# Designing a nanobody against a DUF403 domain-containing protein

Target, a DUF403 domain-containing protein from the Parcubacteria group: MTHNKAAFYFANLGADVLRCALAAESKNAKEYHSSLDRAYSTLRHIEKENRHAAYEEGILLLRGLEYARASRTLPAFREELNAIIEPFAARLSFV

Starting nanobody, numbered sequentially along the chain: EVQLVESGGGLVQPGGSLTLSCAASGFTVSNYYMAWYRQAPGKKRELVAYIWIAGITVYMKSVKGRFTISRDNAKNSVYLQMNSLRAEDTAVYYCAARARYSADIYWGQGTLVTVSS

In silico complex, binder last:
């Protein structure tokens, strides 16, 4: 039995979003799409667990990635990513 | 002391437009992640639009293409331009702010938007 999986899933989501940003910057389409697929799969799991705050943070990360890629601002996005992920993941870890 | 004061809410017909304003004090809006949330009757508060410190804007699917978040650093303010309004957009709208490396969210008092024919 696991008590608080939301922090674990959110950390994995954040890691995959970071991998997406790095893959897009290096034009590695296979890594980008596989990491994106994992991130969305994790997000759907968070939604099913009825963790609305974690779901909204996940949407923020994935939509931010989408817009940063389209506007060619991926380096700025990547550098801001941990400033959002770290405090939220830490908050989710409390039981 | 951090304060956020929303204004611009009101009654509008479907298809109409409305601009919400959020005046910030106690911090500089360009150093914070700024957002609009909304809460419809009987529903949980939900994110609507978000602007990253770096200026990247994010929208929920339900409002993308109709709503625009912006900030004016000279006026230390954030705006939500709402176009093509629908009955489903009826809610109390909240301005929100979050600093880098903080999970704490500062909330405004909210401004009511009613979309009704």
């Amino acid at each position: 039995m696991t008590h608080n999986k939301a922090a674990f899933y959110f950390a994995n989501l954040g890691a995959d979003v970071l991998r997406c940003a790095l893959a897009a910057e290096s034009k590695n389409a296979k890594e980008y799409h596989s990491s994106l697929d994992r991130a969305y799969s994790t997000l759907r799991h968070i939604e099913k667990e009825n963790r609305h705050a974690a779901y909204e943070e996940g949407i923020l990360l994935l939509r931010g990635l989408e817009y940063a890629r389209a506007s060619r601002t991926l380096p700025a996005f990547r550098e801001e990513l941990n400033a959002i992920i770290e405090p939220f993941a830490a908050r989710l870890s409390f039981v | 002391e951090v304060q956020l004061v929303e204004s611009g809410g009101g009654l509008v017909q479907p298809g109409g437009s409305l601009t919400l304003s959020c005046a910030a004090s106690g911090f500089t809006v360009s150093n914070y992640y700024m957002a609009w949330y909304r809460q419809a009757p009987g529903k949980k508060r939900e994110l609507v639009a978000y602007i990253w410190i770096a200026g990247i804007t994010v929208y929920m699917k339900s409002v993308k293409g109709r709503f625009t978040i912006s900030r004016d650093n000279a006026k230390n303010s954030v705006y939500l331009q709402m176009n093509s309004l629908r009955a489903e957009d009826t809610a109390v709208y909240y301005c929100a702010a979050r600093a880098r490396y903080s999970a704490d969210i500062y909330w405004g008092q909210g401004t009511l938007v009613t979309v009704s024919s």

All structures and outcomes here are computed predictions, with no binding measured.

## 1. I105->Y

What happens when I105->Y puts a tyrosine in the binder's CDR3?

Prediction: The replacement is predicted to stabilize the complex, and this variant becomes the working design. Isoleucine has no lasting contact with the target, whereas tyrosine hydrogen-bonds to target E57, probably thanks to its longer reach and hydroxyl tip. Binder R98 also gains contact with target I84, including a hydrogen bond to its backbone.

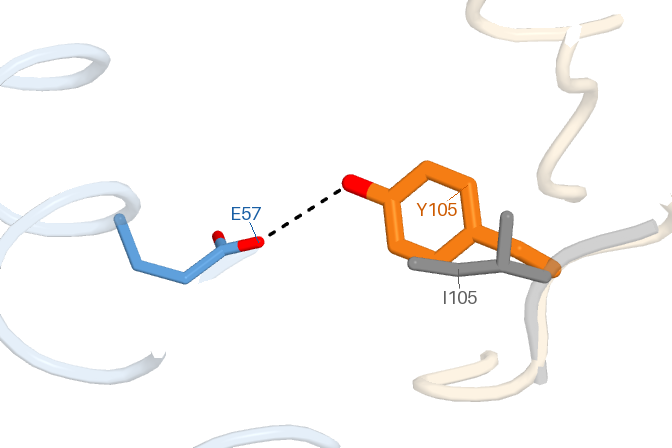
I105->Y beside target E57, with the old side chain in gray, the new one in orange and the target in blue. In every panel, a dashed line is a polar contact in that particular model; the text follows the consensus of the predictions, so the two can differ.

## 2. Y50->L/W52->Y

How do two smaller CDR2 side chains, Y50->L/W52->Y, fare?

Prediction: Together they are expected to destabilize the complex, so neither is kept. Leucine, like Y50, rests against target L60. Y52 retains tryptophan's contacts with target L60, F77, E80 and I84, trades L61 for G64, and hydrogen-bonds to the L60 backbone. Binder R98 stops packing against target I84. Poorer coverage of this largely hydrophobic patch may be the cost, but neither replacement is tested alone.

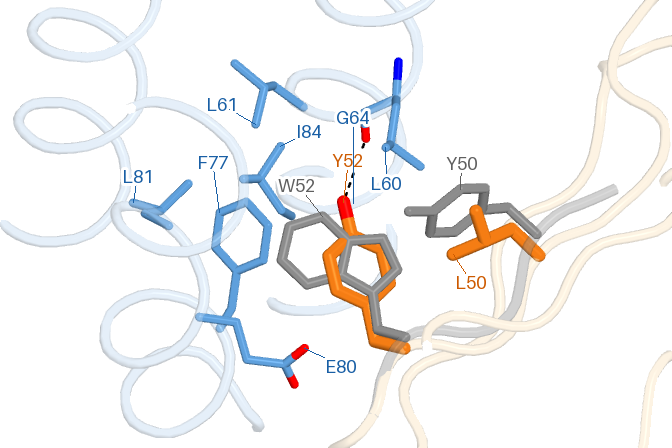
Y50->L/W52->Y with target L60, L61, G64, F77, E80, L81 and I84.

## 3. I56->M/S102->F

What follows from I56->M/S102->F, which alters both CDR2 and CDR3?

Prediction: The pair is predicted to destabilize the complex greatly and is dropped. Beforehand, binder I56 lies against target F77, while S102 only grazes target A83 and P87. The variant cannot be placed reliably on the target, so there are no new contacts to show which replacement is responsible.

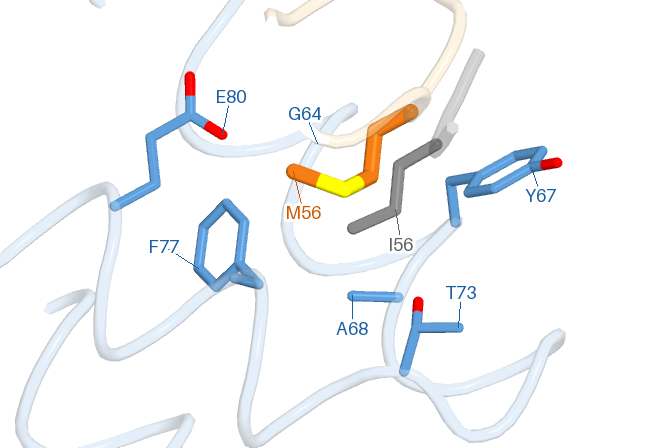
I56->M with target G64, Y67, A68, T73, F77 and E80.

## 4. V58->M

What does lengthening a hydrophobic CDR2 side chain with V58->M do?

Prediction: It strongly destabilizes the modelled complex, and valine stays. V58 nestles among target L60, R63 and Y67, while with methionine no dependable binding arrangement emerges. Both residues are nonpolar, which suggests that this site needs valine's compact shape.

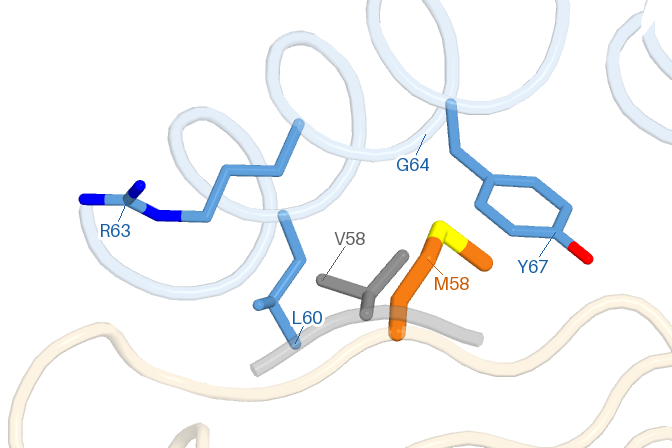
V58->M with target L60, R63, G64 and Y67.

## 5. Y59->K/D104->Q

How does the complex respond when Y59->K/D104->Q makes the binder more positive?

Prediction: The variant is predicted to destabilize it and is set aside. In CDR2, Y59 leans on target Y67, but lysine merely brushes target R63. In CDR3, neutral glutamine gives up the salt bridge from D104 to target R91. Binder K64 also loses target Y67. New packing by binder W52 and I56 apparently fails to offset these losses.

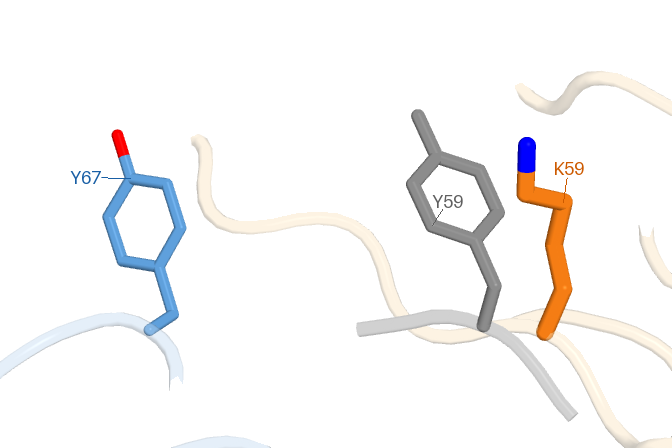
Y59->K beside target Y67.

## 6. R100->H

Can histidine stand in for a CDR3 arginine, as R100->H?

Prediction: This replacement is expected to destabilize the complex severely, so arginine remains. R100 lies against target A83 in the working design and forms a salt bridge with target E80 in the starting one. The histidine variant has no reliable placement, perhaps because histidine is shorter and mostly uncharged.

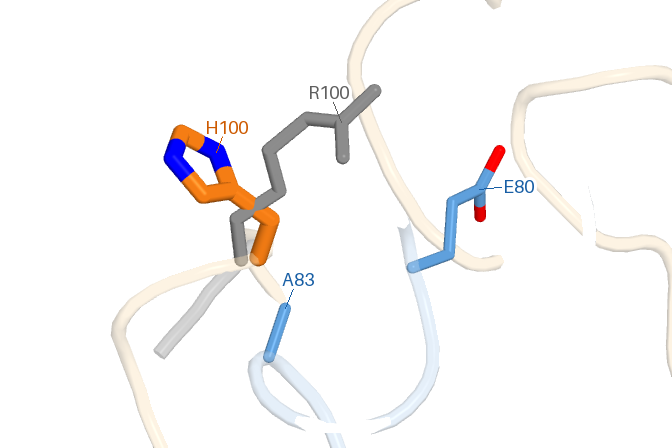
R100->H, laid onto the earlier design's pose, with target E80 and A83.

## 7. R100->L

What about an aliphatic side chain at the same position, R100->L?

Prediction: Leucine also greatly destabilizes the computed complex and is discarded. It might seem a fair partner for target A83, which arginine touches, yet the binder finds no convincing position. Taken with histidine, this suggests that arginine's length or positive charge matters near target E80.

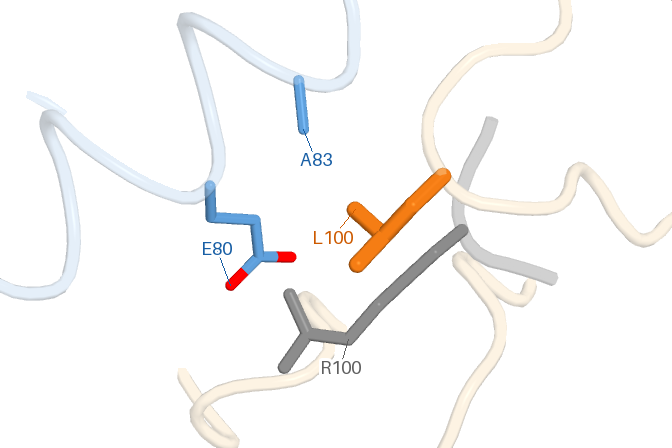
R100->L with target E80 and A83.

## 8. A103->L

What comes of adding hydrophobic bulk to CDR3 through A103->L?

Prediction: A large destabilization is predicted, and alanine is retained. Its methyl group sits against target P87 and R91, whereas leucine leaves the binding geometry uncertain. A plausible reading is that the loop lies too close to the target helix to accommodate the larger side chain.

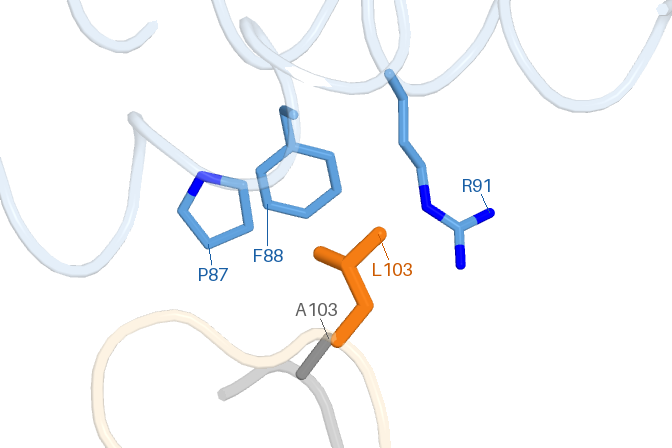
A103->L with target P87, F88 and R91.

## 9. Y33->W

Does a larger aromatic group in CDR1, Y33->W, make a difference?

Prediction: Computed stability is about the same, so the working design keeps tyrosine. Tryptophan preserves the hydrogen bond to target E80 and the contact with I84, and adds packing against E80 and A83. Elsewhere, binder I56 loses target F77 and binder K64 loses target Y67, so gains and losses may cancel.

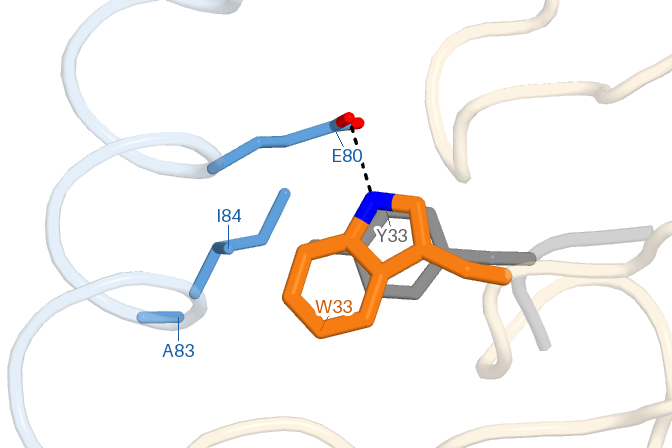
Y33->W with target E80, A83 and I84.

## 10. W52->F

What is the effect of W52->F, a smaller aromatic residue in CDR2?

Prediction: Phenylalanine is predicted to stabilize the complex and joins Y105 in the working design. It lets go of target L61 but holds L60, F77, E80 and I84. In the binder's framework, K44 gains a hydrogen bond to target N50 and contact with target H52, which also hydrogen-bonds to the backbone of binder R45. The smaller ring may let the whole nanobody settle differently.

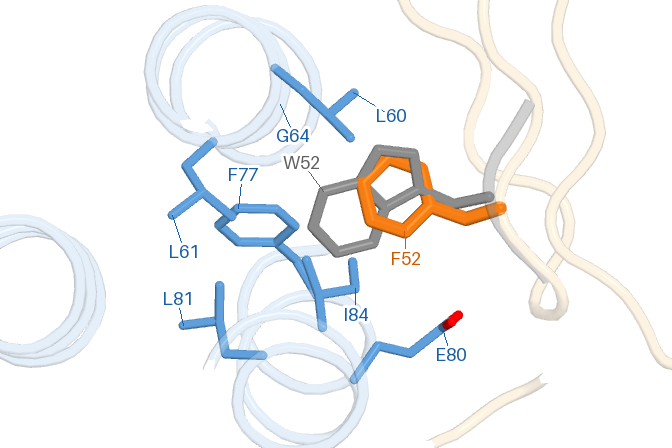
W52->F with target L60, L61, G64, F77, E80, L81 and I84.

## 11. I53->V/T57->P

How does CDR2 take the double replacement I53->V/T57->P?

Prediction: It is expected to destabilize the complex and is not adopted. Both original residues hardly reach the target, while V53 makes a backbone hydrogen bond to target E80 and P57 meets target Y67. However, the framework hydrogen bonds to target N50 and H52 disappear, as does the packing of binder Y33 against target E80. These losses may outweigh the local gains.

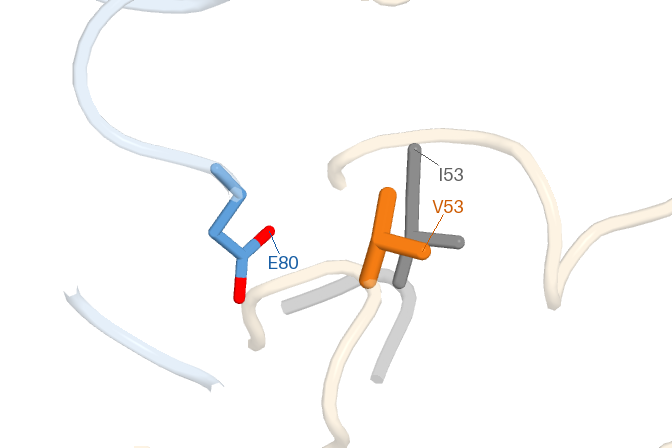
I53->V beside target E80.

## 12. A54->S

What does a hydroxyl group do when A54->S adds it to CDR2?

Prediction: The modelled complex is about as stable as before, and alanine stays. Binder A54 already hydrogen-bonds to target E80 through its backbone. Serine keeps that bond and adds one from its side chain, which may only repay the cost of removing water from the polar groups.

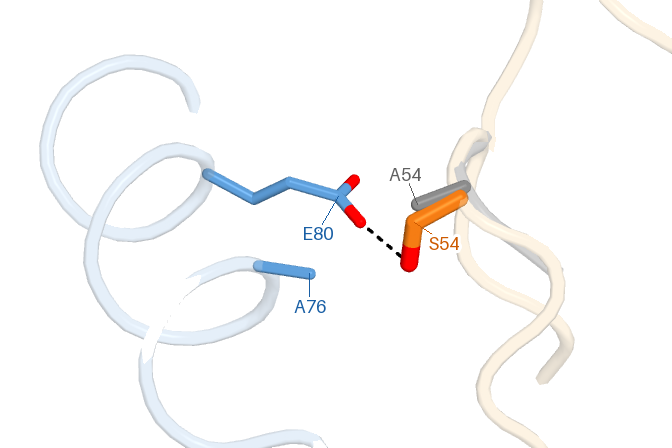
A54->S with target A76 and E80.

## 13. Y101->W

How does enlarging a CDR3 aromatic residue with Y101->W play out?

Prediction: Little change in stability is expected, so tyrosine is kept. Either residue touches target N82 and A83 and shares a backbone-to-backbone hydrogen bond with A83. Tryptophan also reaches target E86, but that extra surface seems to contribute little.

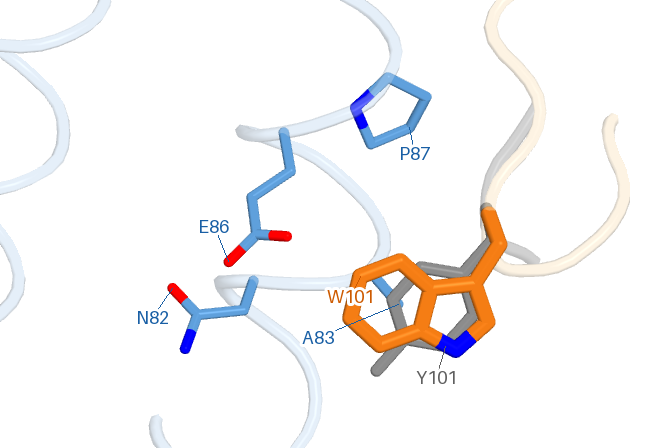
Y101->W with target N82, A83, E86 and P87.

## 14. T57->M/R98->F

What if T57->M/R98->F makes CDR2 and CDR3 more hydrophobic?

Prediction: The variant is predicted to destabilize the complex sharply and is rejected. Binder T57 only skims target Y67, but R98 forms a salt bridge with target E57, lies against I84 and hydrogen-bonds to its backbone. The variant yields no trustworthy arrangement. Phenylalanine can supply neither polar interaction, a possible cause, although methionine's part is unknown.

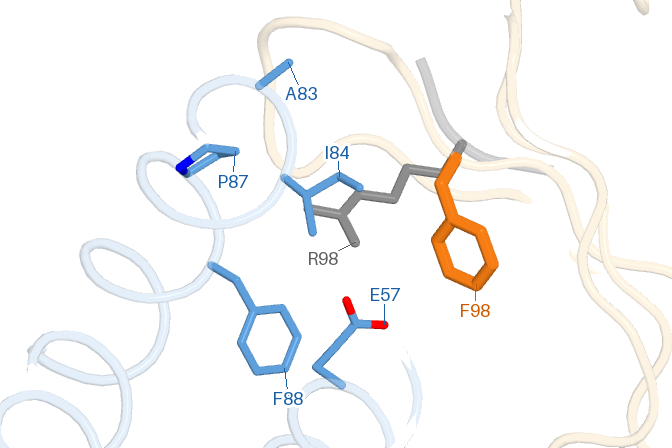
R98->F, laid onto the earlier design's pose, with target E57, A83, I84, P87 and F88.

## 15. Y33->N/T57->K

Where does Y33->N/T57->K lead, with an amide in CDR1 and a positive charge in CDR2?

Prediction: The pair is predicted to stabilize the complex, and both replacements enter the working design. Y33 hydrogen-bonds to target E80 and lies against E80 and I84, whereas N33 scarcely reaches E80. K57, like threonine, only grazes target Y67. Binder R100 gains a salt bridge with target E80, which may outweigh the losses, among them hydrogen bonds to target N50 and A83. Neither replacement can be credited alone.

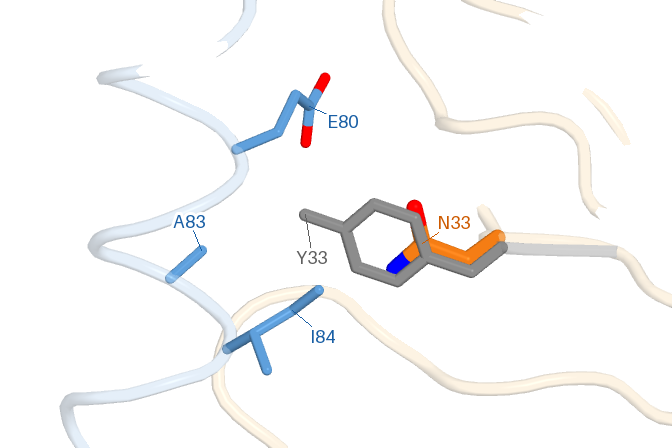
Y33->N with target E80, A83 and I84.

## 16. I53->H/R98->P

What results from I53->H/R98->P, placing histidine in CDR2 and proline in CDR3?

Prediction: The computed complex is heavily destabilized, and the working design stands. Binder I53 has only marginal contact with target E80, while R98 pairs with target E57 and rests on I84. The variant's position is unresolved. Proline removes the charge and restricts the backbone, which could explain this, though histidine may contribute.

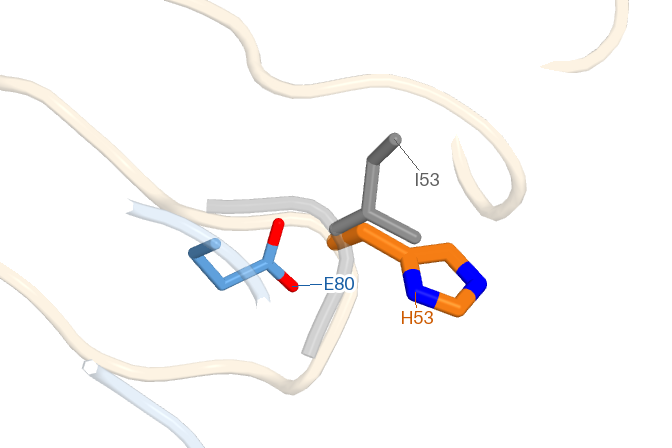
I53->H, laid onto the earlier design's pose, beside target E80.

## 17. A54->S/K57->I

How does the CDR2 combination A54->S/K57->I behave?

Prediction: It leaves predicted stability essentially unchanged and is not carried forward. Serine again adds a side-chain hydrogen bond to target E80, and binder K44 regains its bond to target N50. Isoleucine, like lysine, makes only glancing contact with target Y67, which suggests that a charge at binder position 57 is not essential.

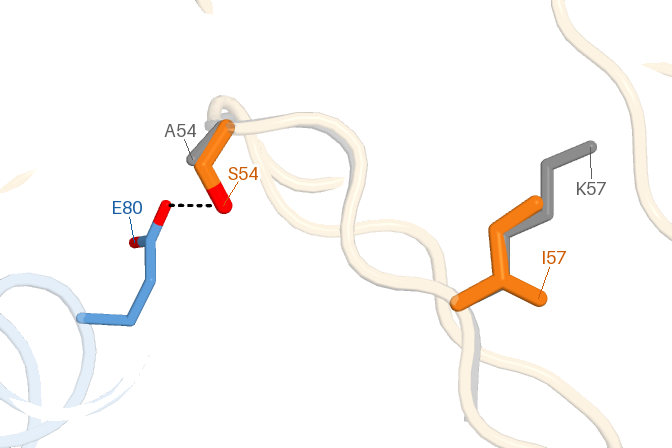
A54->S/K57->I with target E80.

## 18. N33->T

What happens when N33->T exchanges one small polar CDR1 residue for another?

Prediction: Threonine is expected to destabilize the complex greatly, so asparagine stays. T33 hydrogen-bonds to target E80, which N33 hardly touches, and binder I53 also engages E80. Meanwhile, binder R45 loses its backbone bond to target H52, and binder A54 and I56 lose packing against target E80 and A76, respectively. These shifts do not readily explain so large an effect.

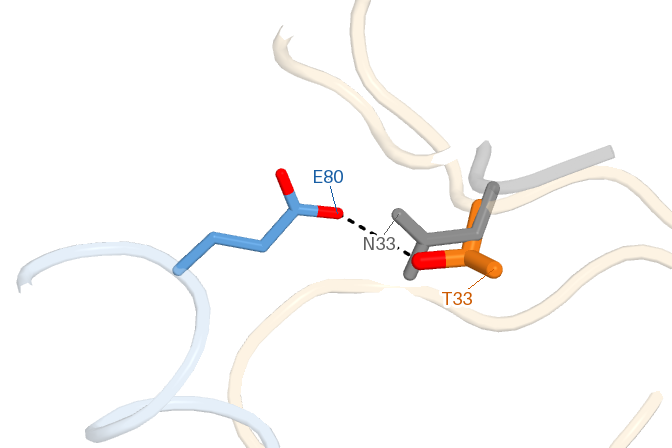
N33->T beside target E80.

## 19. F52->W/Y105->I

What does restoring two starting residues, F52->W/Y105->I, do in this setting?

Prediction: The reversal is predicted to destabilize the complex strongly and is not kept. Tryptophan regains target L61, but isoleucine loses tyrosine's hydrogen bond and packing with target E57. Backbone hydrogen bonds from binder R45 to target H52 and from binder A54 to target E80 also vanish, despite gains elsewhere. The result agrees with variants 1 and 10, which favor Y105 and F52 individually.

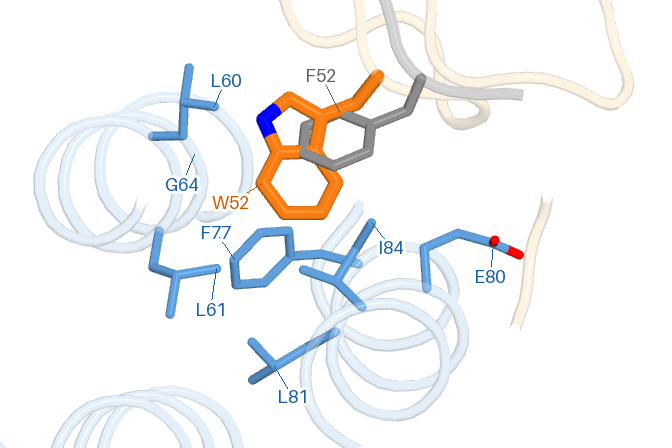
F52->W with target L60, L61, G64, F77, E80, L81 and I84.

## What this target wants from a binder

The best design overall is variant 15, which carries Y33->N/W52->F/T57->K/I105->Y and is predicted to form a far more stable complex than the starting nanobody.

Final sequence: EVQLVESGGGLVQPGGSLTLSCAASGFTVSNYNMAWYRQAPGKKRELVAYIFIAGIKVYMKSVKGRFTISRDNAKNSVYLQMNSLRAEDTAVYYCAARARYSADYYWGQGTLVTVSS

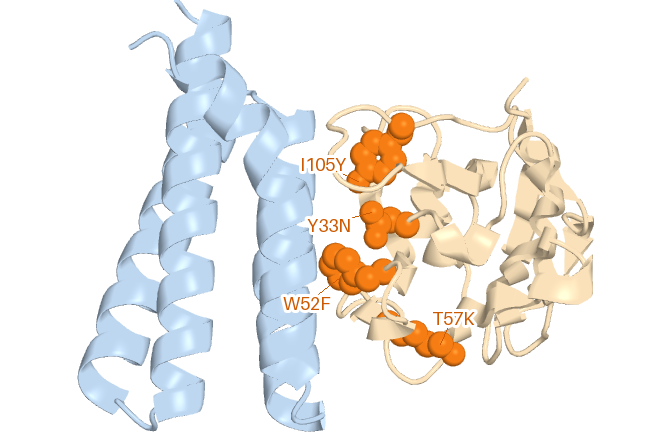
The whole final complex, with the target in pale blue, the binder in pale orange and side chains that differ from the start as orange spheres.

The predictions favor closely fitted hydrophobic residues in CDR2. Binder F52 covers target L60, F77 and I84 and is preferred to tryptophan, while compact V58 fits among target L60, R63, G64 and Y67. Binder Y50, I56 and Y59 extend this surface, and the framework backbone at R45 and L47 hydrogen-bonds to target H52 and E56.

In CDR3, they favor long polar partners for the target's glutamates: tyrosine at 105 and arginine at 98 for target E57, and arginine at 100 for target E80. The case for R98 is less direct, since it is only ever replaced alongside another residue. Small alanine is favored at binder position 103, and asparagine at 33 is favored in the company of K57.

The predictions argue against methionine at binder position 58, leucine at 103, threonine at 33 and removal of either CDR3 arginine. They also show little reward for simply adding contacts: S54, W33 and W101 each interact more with the target, yet leave the modelled complex about as stable as before.